User: The target is a bacterial DUF433 domain-containing protein, and the binder is an antibody Fv.

Target sequence: MNMNPIIKHISVNPNVCFGKPCIHGTRIWVSLILDFLANGTTIQEILEEYPQLSMEDIYAVFAYGAEMSRQRYVELPFEVVA

Starting design: VH: QVQLVQSGAEVKKPGSSVKVSCKASGGSVSRGAVSWVRQAPGQGLEWMGWILSKYEMDNYAQKFQGRVIITADESSNTAYMELNSLKSEDTAVYYCAKAQHLGRNGYPPSFESLFPIWGQGTMVTVSS VL: DIVLTQTPLSLPVSLGDQASISCRSSQSLLQSNRKNLLHWYLQKPGQSPKLLIYKVSNRFSGVPDRFSGSGSGTDFTLKISRVEAEDLGVYFCSQADRDRIITFGAGTKLELK

How does this design sit on the target?

Expert: The calculation cannot place it with any confidence, so it has no dependable contacts to describe. All structures and binding outcomes here come from a structure prediction model, and none is measured. Binder residues are marked HC for the heavy chain or LC for the light chain, and are numbered sequentially along each chain.

User: What comes of HC Pro109→Arg + HC Ser113→Val + LC Arg100→Tyr?

Expert: Predicted affinity decreases. These replacements lie in CDR-H3 and CDR-L3, but neither version has a reliable placement, so contacts cannot explain the drop. The starting design remains the best design so far.

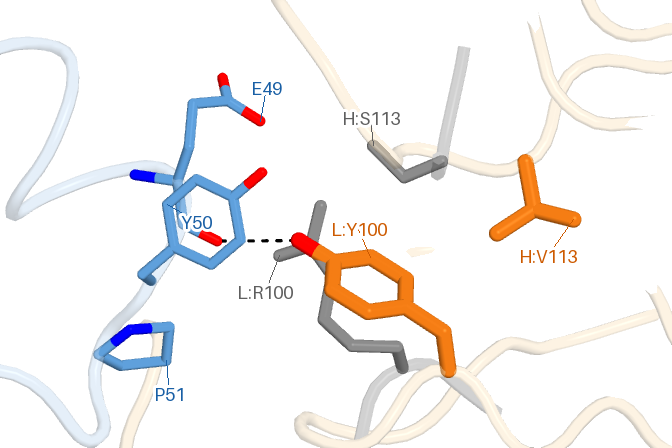
LC Arg100→Tyr + HC Ser113→Val, with old side chains in gray, new ones in orange, and target Glu49, Tyr50 and Pro51 in blue. Each close-up shows one of several predicted models, with close polar atoms joined by dashes; some don't hold up in repeat predictions, and the text doesn't count them.

User: What about HC Glu56→Gly + LC Arg100→Lys?

Expert: Predicted binding is stronger, and both replacements carry forward. The binder now takes a defined position. In CDR-L3, LC Lys100 forms a salt bridge with target Glu49 and hydrogen-bonds to its backbone. In CDR-H2, HC Gly56 grazes target Phe18 and Trp29. Removing a charged side chain beside those aromatic rings may help, as may the lysine's charge pairing, but their effects cannot be separated.

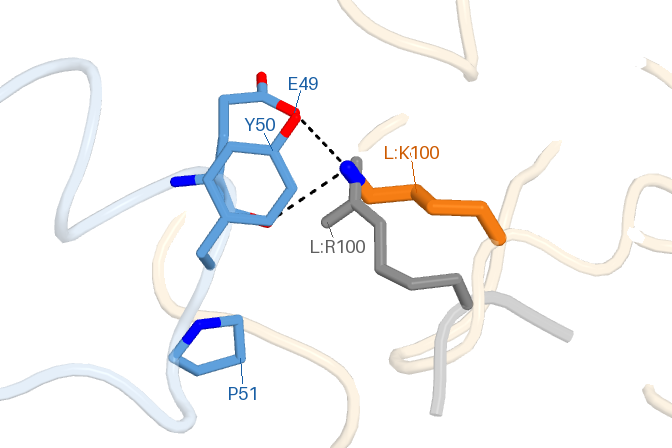
LC Arg100→Lys with target Glu49, Tyr50 and Pro51.

User: How does HC His101→Asp + HC Phe111→Tyr fare?

Expert: Predicted affinity is essentially unchanged, and neither CDR-H3 replacement is kept. HC His101 rests against target Phe36, whereas aspartate finds no lasting partner. HC Phe111 lies against target Phe36, Thr41, Glu49 and Tyr50, whereas tyrosine only brushes Glu49. HC Lys54 also loses its salt bridge to target Asp35. These contacts may therefore contribute little.

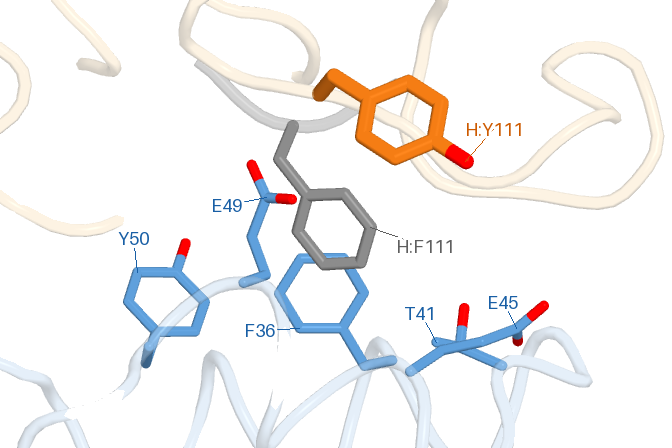
HC Phe111→Tyr with target Phe36, Thr41, Glu49 and Tyr50.

User: And HC Asp58→Tyr + HC Asn59→Glu + LC Asn33→Leu?

Expert: The calculation strongly disfavors this set, so it is dropped. Beforehand, the backbone of HC Asp58 in CDR-H2 hydrogen-bonds to target Arg27, HC Asn59 skims that arginine, and LC Asn33 in CDR-L1 skims target Glu48. Afterward, the binder has no reliable placement. A bulky ring may suit the arginine's surroundings less than a small acid does, though any of the replacements could be responsible.

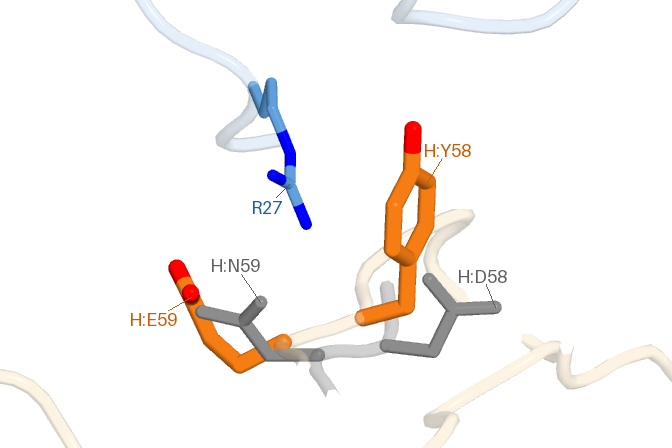
HC Asp58→Tyr + HC Asn59→Glu with target Arg27.

User: What does HC Leu52→Val + HC Lys54→Leu do?

Expert: It gives weaker predicted binding and is set aside. In CDR-H2, the shorter HC Val52 loses leucine's light contact with target Leu32. HC Leu54, being uncharged, trades the salt bridge to target Asp35 for a faint touch on Trp29. The binder also shifts, with HC Arg104 meeting target Gly40 and HC Leu102 leaving target Asn39, so the cost may be spread across the interface.

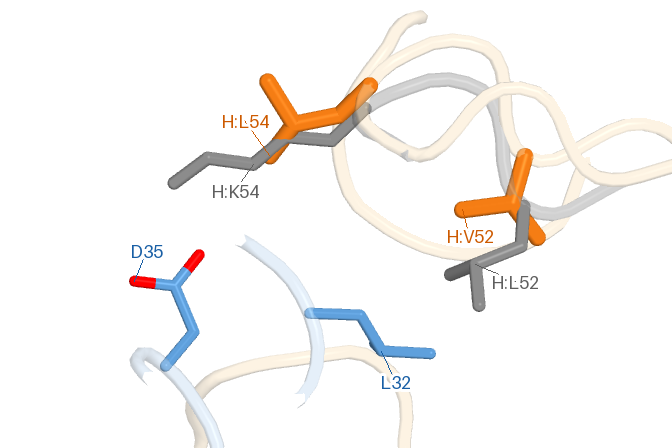
HC Leu52→Val + HC Lys54→Leu with target Leu32 and Asp35.

User: What happens with HC Asp58→Phe + LC Lys55→Pro?

Expert: Predicted affinity decreases sharply, and the pair is discarded. In the best design so far, HC Asp58 has its backbone hydrogen bond to target Arg27, and LC Lys55 in CDR-L2 forms a salt bridge with target Glu49. The variant cannot be positioned with confidence. Each replacement removes a charge complementary to its target neighbor, and proline also constrains the backbone, so either could plausibly do harm.

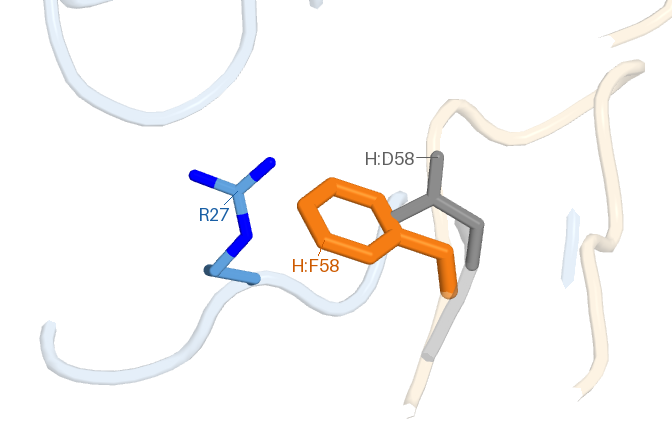
HC Asp58→Phe with target Arg27.

User: How about HC Lys54→Ile + HC Gly56→Val?

Expert: This pair is disfavored by the calculation and is not kept. HC Ile54 gives up the salt bridge to target Asp35 and only grazes Trp29. HC Val56 presses against target Phe18 and Trp29, which glycine hardly reaches. Fuller contact with those rings evidently does not ensure a better prediction.

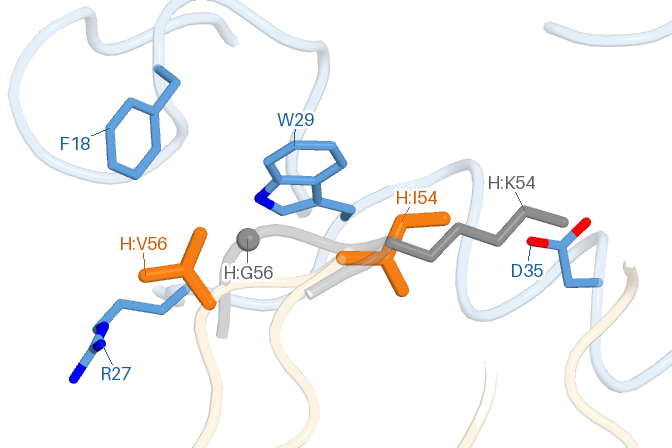
HC Lys54→Ile + HC Gly56→Val with target Phe18, Arg27, Trp29 and Asp35.

User: What follows from HC Tyr55→His + HC Gly56→Trp + HC His101→Trp?

Expert: Predicted binding is weaker, so the best design so far stands. In CDR-H2, HC His55 preserves tyrosine's contacts with target Trp29, Ser31, Leu32 and Asp35, including the hydrogen bond to Asp35. HC Trp56 leans on target Trp29. HC Trp101 reaches beyond target Phe36 to Leu32, Asp35 and Asn39, and LC Lys100 gains contact with target Tyr50. These broader contacts do not explain the decline.

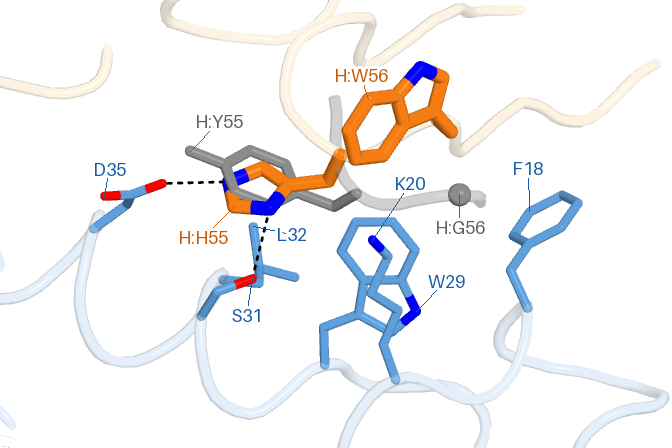
HC Tyr55→His + HC Gly56→Trp with target Phe18, Trp29, Ser31, Leu32 and Asp35.

User: And HC Tyr55→Ile + HC Gly56→Met?

Expert: A large decrease in predicted affinity rules this pair out. The binder no longer has a trustworthy position. Isoleucine offers neither the flat ring that HC Tyr55 lays against target Trp29 and Leu32 nor a polar group for target Asp35. Methionine may also crowd the space by target Phe18 and Trp29 that glycine leaves open.

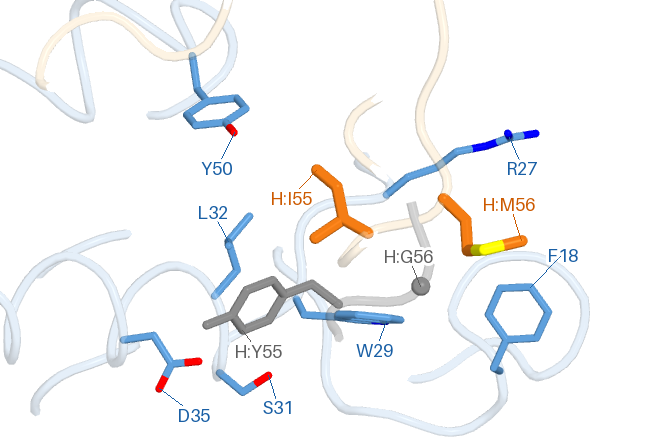
HC Tyr55→Ile + HC Gly56→Met with target Phe18, Trp29, Leu32 and Asp35.

User: What is the result of HC Tyr55→Ser + HC Arg104→Thr + LC Lys35→Arg?

Expert: Predicted binding is much weaker, and nothing carries forward. Before the change, HC Arg104 in CDR-H3 brushes target Asn39, and LC Lys35 in CDR-L1 rests on target Glu48. After it, the whole placement is uncertain. HC Ser55 keeps a hydroxyl but is probably too short to span target Trp29 and Asp35 as tyrosine does, although this round does not isolate it.

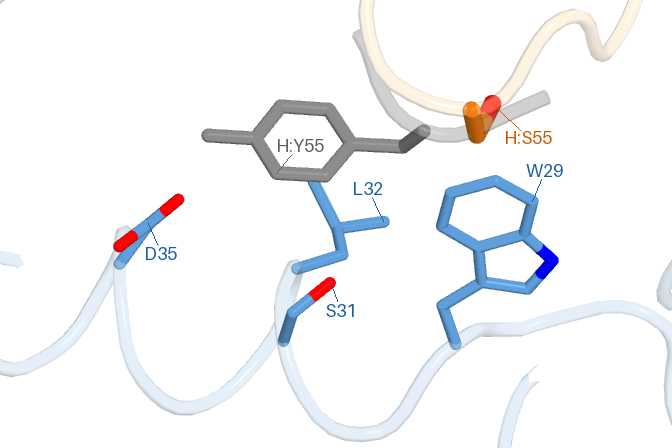
HC Tyr55→Ser, with the variant overlaid on the earlier design's pose, beside target Trp29, Ser31, Leu32 and Asp35.

User: How does HC His101→Asn + LC Leu37→His fare?

Expert: Predicted affinity increases, making this the best design so far. In CDR-L1, LC Leu37 only skims target Glu49, while histidine sits against it and hydrogen-bonds to the backbone of target Glu48, which a leucine side chain cannot do. LC Lys100 also gains contact with target Tyr50. Meanwhile, HC Asn101 loses histidine's contact with target Phe36, and HC Lys54 loses its salt bridge to target Asp35. The light-chain gains plausibly outweigh those losses.

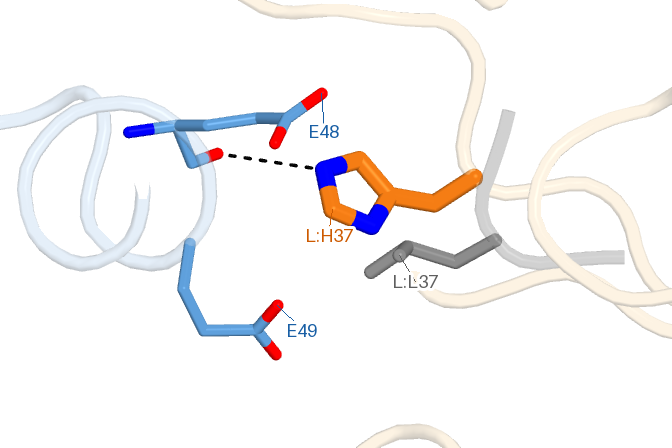
LC Leu37→His with target Glu48 and Glu49.

User: What about HC Tyr55→Val + HC Arg104→His + LC Lys35→Tyr?

Expert: This combination is heavily disfavored by the calculation and is dropped. The old side chains meet the target around Asp35, Asn39 and Glu48, respectively, while the variant has no dependable arrangement. Valine cannot reproduce the tyrosine's hydrogen bond, and losing a positive charge beside target Glu48 may add to the cost.

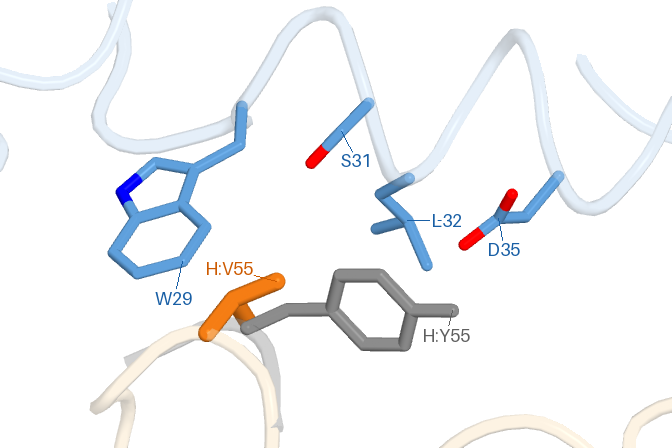
HC Tyr55→Val, with the variant superposed on the earlier design's pose, beside target Trp29, Ser31, Leu32 and Asp35.

User: What comes of HC Lys54→Gly + HC Arg104→Gly + HC Phe111→Ile?

Expert: The calculation favors this set, and all three are kept. HC Gly54 retains lysine's faint touch on target Trp29 but not on Asp35, and HC Gly104 gives up a marginal contact with target Asn39. HC Ile111 stays against target Phe36 while releasing Glu49 and Tyr50. Elsewhere, HC Ser110 gains a hydrogen bond to target Glu49, HC Leu102 reaches target Asp35, and HC Tyr55 leaves target Ser31. Smaller side chains may let their neighbors settle closer, though no single replacement can take the credit.

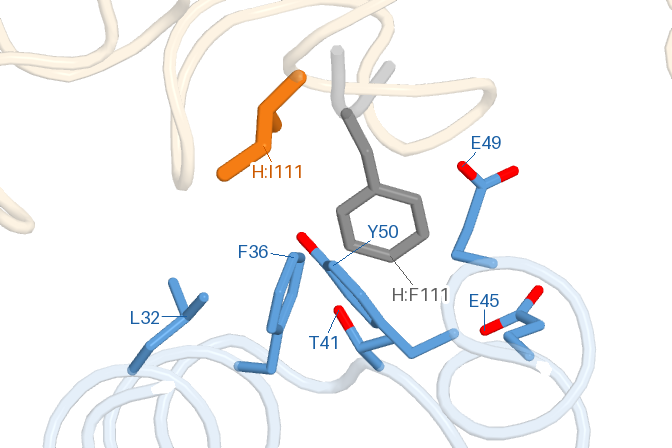
HC Phe111→Ile with target Leu32, Phe36, Glu49 and Tyr50.

User: And HC Tyr55→Leu + HC Gly56→Tyr + HC Leu102→Met?

Expert: Predicted affinity decreases steeply, so these are not adopted. The calculation can no longer seat the binder reliably. Leucine cannot supply HC Tyr55's hydrogen bond to target Asp35, and HC Tyr56 adds bulk where glycine grazes target Phe18 and Trp29. In CDR-H3, methionine may also disturb the fit of HC Leu102 against target Asp35, Phe36 and Asn39.

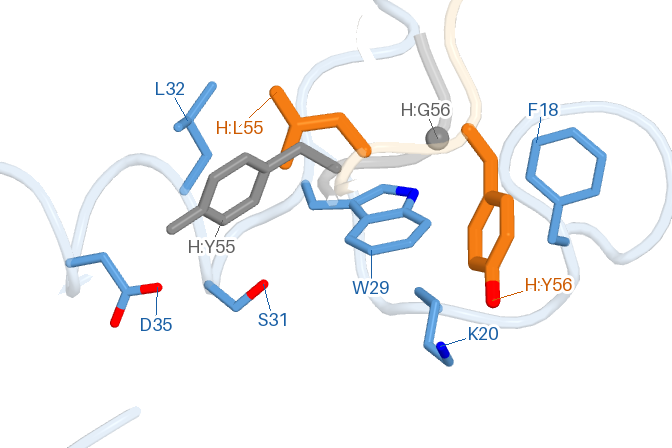
HC Tyr55→Leu + HC Gly56→Tyr, with the variant overlaid on the earlier design's pose, beside target Phe18, Trp29, Leu32 and Asp35.

User: What does HC Ser113→Leu + LC Arg98→Asn do?

Expert: Predicted binding is far weaker, and the pair is rejected. In CDR-L3, LC Arg98 lies against target Pro51, a contact the shorter asparagine loses. HC position 113 in CDR-H3 has no lasting target contact with either side chain. The binder shifts, separating HC Asp58, Ser110 and Glu112 from their interactions with target Arg27, Glu49 and Tyr50, respectively. New contacts from HC Tyr55, Met57 and Gly106 to target Ser31, Tyr50 and Asn39 apparently fail to compensate.

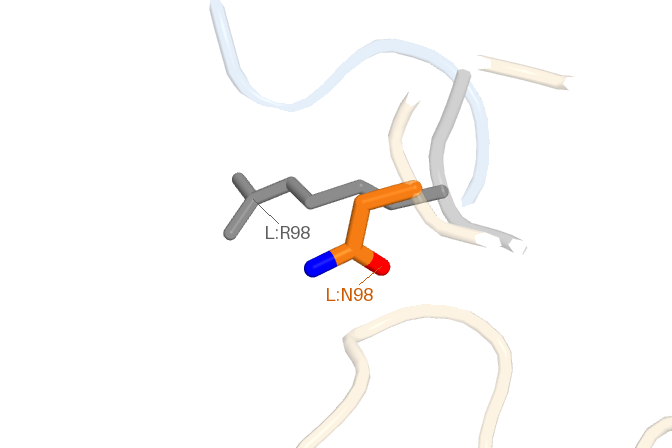
LC Arg98→Asn, with the old binder overlaid on the new pose and no target residue near enough to draw.

User: Which design is best overall?

Expert: It is the one carrying HC Lys54→Gly + HC Glu56→Gly + HC His101→Asn + HC Arg104→Gly + HC Phe111→Ile + LC Leu37→His + LC Arg100→Lys. Its predicted binding is far stronger than the starting design's, with moderate confidence in the modelled interface.

Final design: VH: QVQLVQSGAEVKKPGSSVKVSCKASGGSVSRGAVSWVRQAPGQGLEWMGWILSGYGMDNYAQKFQGRVIITADESSNTAYMELNSLKSEDTAVYYCAKAQNLGGNGYPPSIESLFPIWGQGTMVTVSS VL: DIVLTQTPLSLPVSLGDQASISCRSSQSLLQSNRKNHLHWYLQKPGQSPKLLIYKVSNRFSGVPDRFSGSGSGTDFTLKISRVEAEDLGVYFCSQADRDKIITFGAGTKLELK

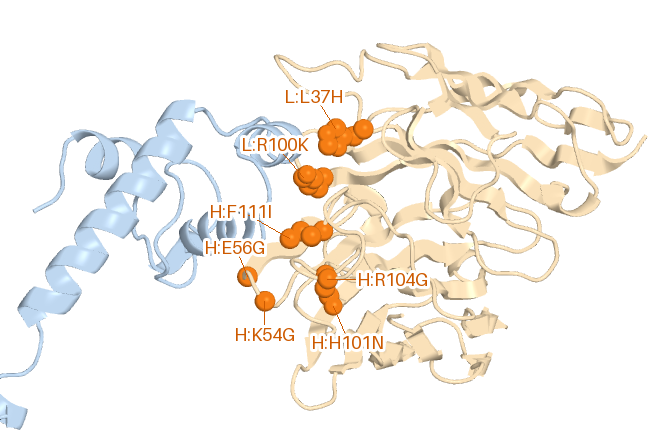
The whole final complex, with the target in pale blue, the binder in pale orange, and side chains that differ from the start as orange spheres.

User: What does this target want from a binder?

Expert: Around target Glu48 and Glu49, the predictions favor positive charges and hydrogen-bond donors. LC Lys55 and LC Lys100 form salt bridges with Glu49, HC Ser110 hydrogen-bonds to it, and LC His37 and LC Lys35 engage Glu48. Long side chains cover the adjoining stretch, where LC Arg34 hydrogen-bonds to the backbone of target Leu47, Pro51 and Leu53, and LC Arg98 rests on Pro51.

Around target Trp29, Leu32 and Asp35, they favor a ring that can hydrogen-bond, with tyrosine the preferred choice at HC position 55. Aliphatic HC Leu102 and HC Ile111 suit target Phe36, and acidic HC Asp58 forms a salt bridge with target Arg27. Glycine serves at HC positions 54, 56 and 104.

The predictions argue against nonaromatic residues at HC 55, larger ones at HC 56, aromatics at HC 58, and removing the positive side chains at LC 55 or LC 98. Because every round combines replacements, each of these preferences is an inference.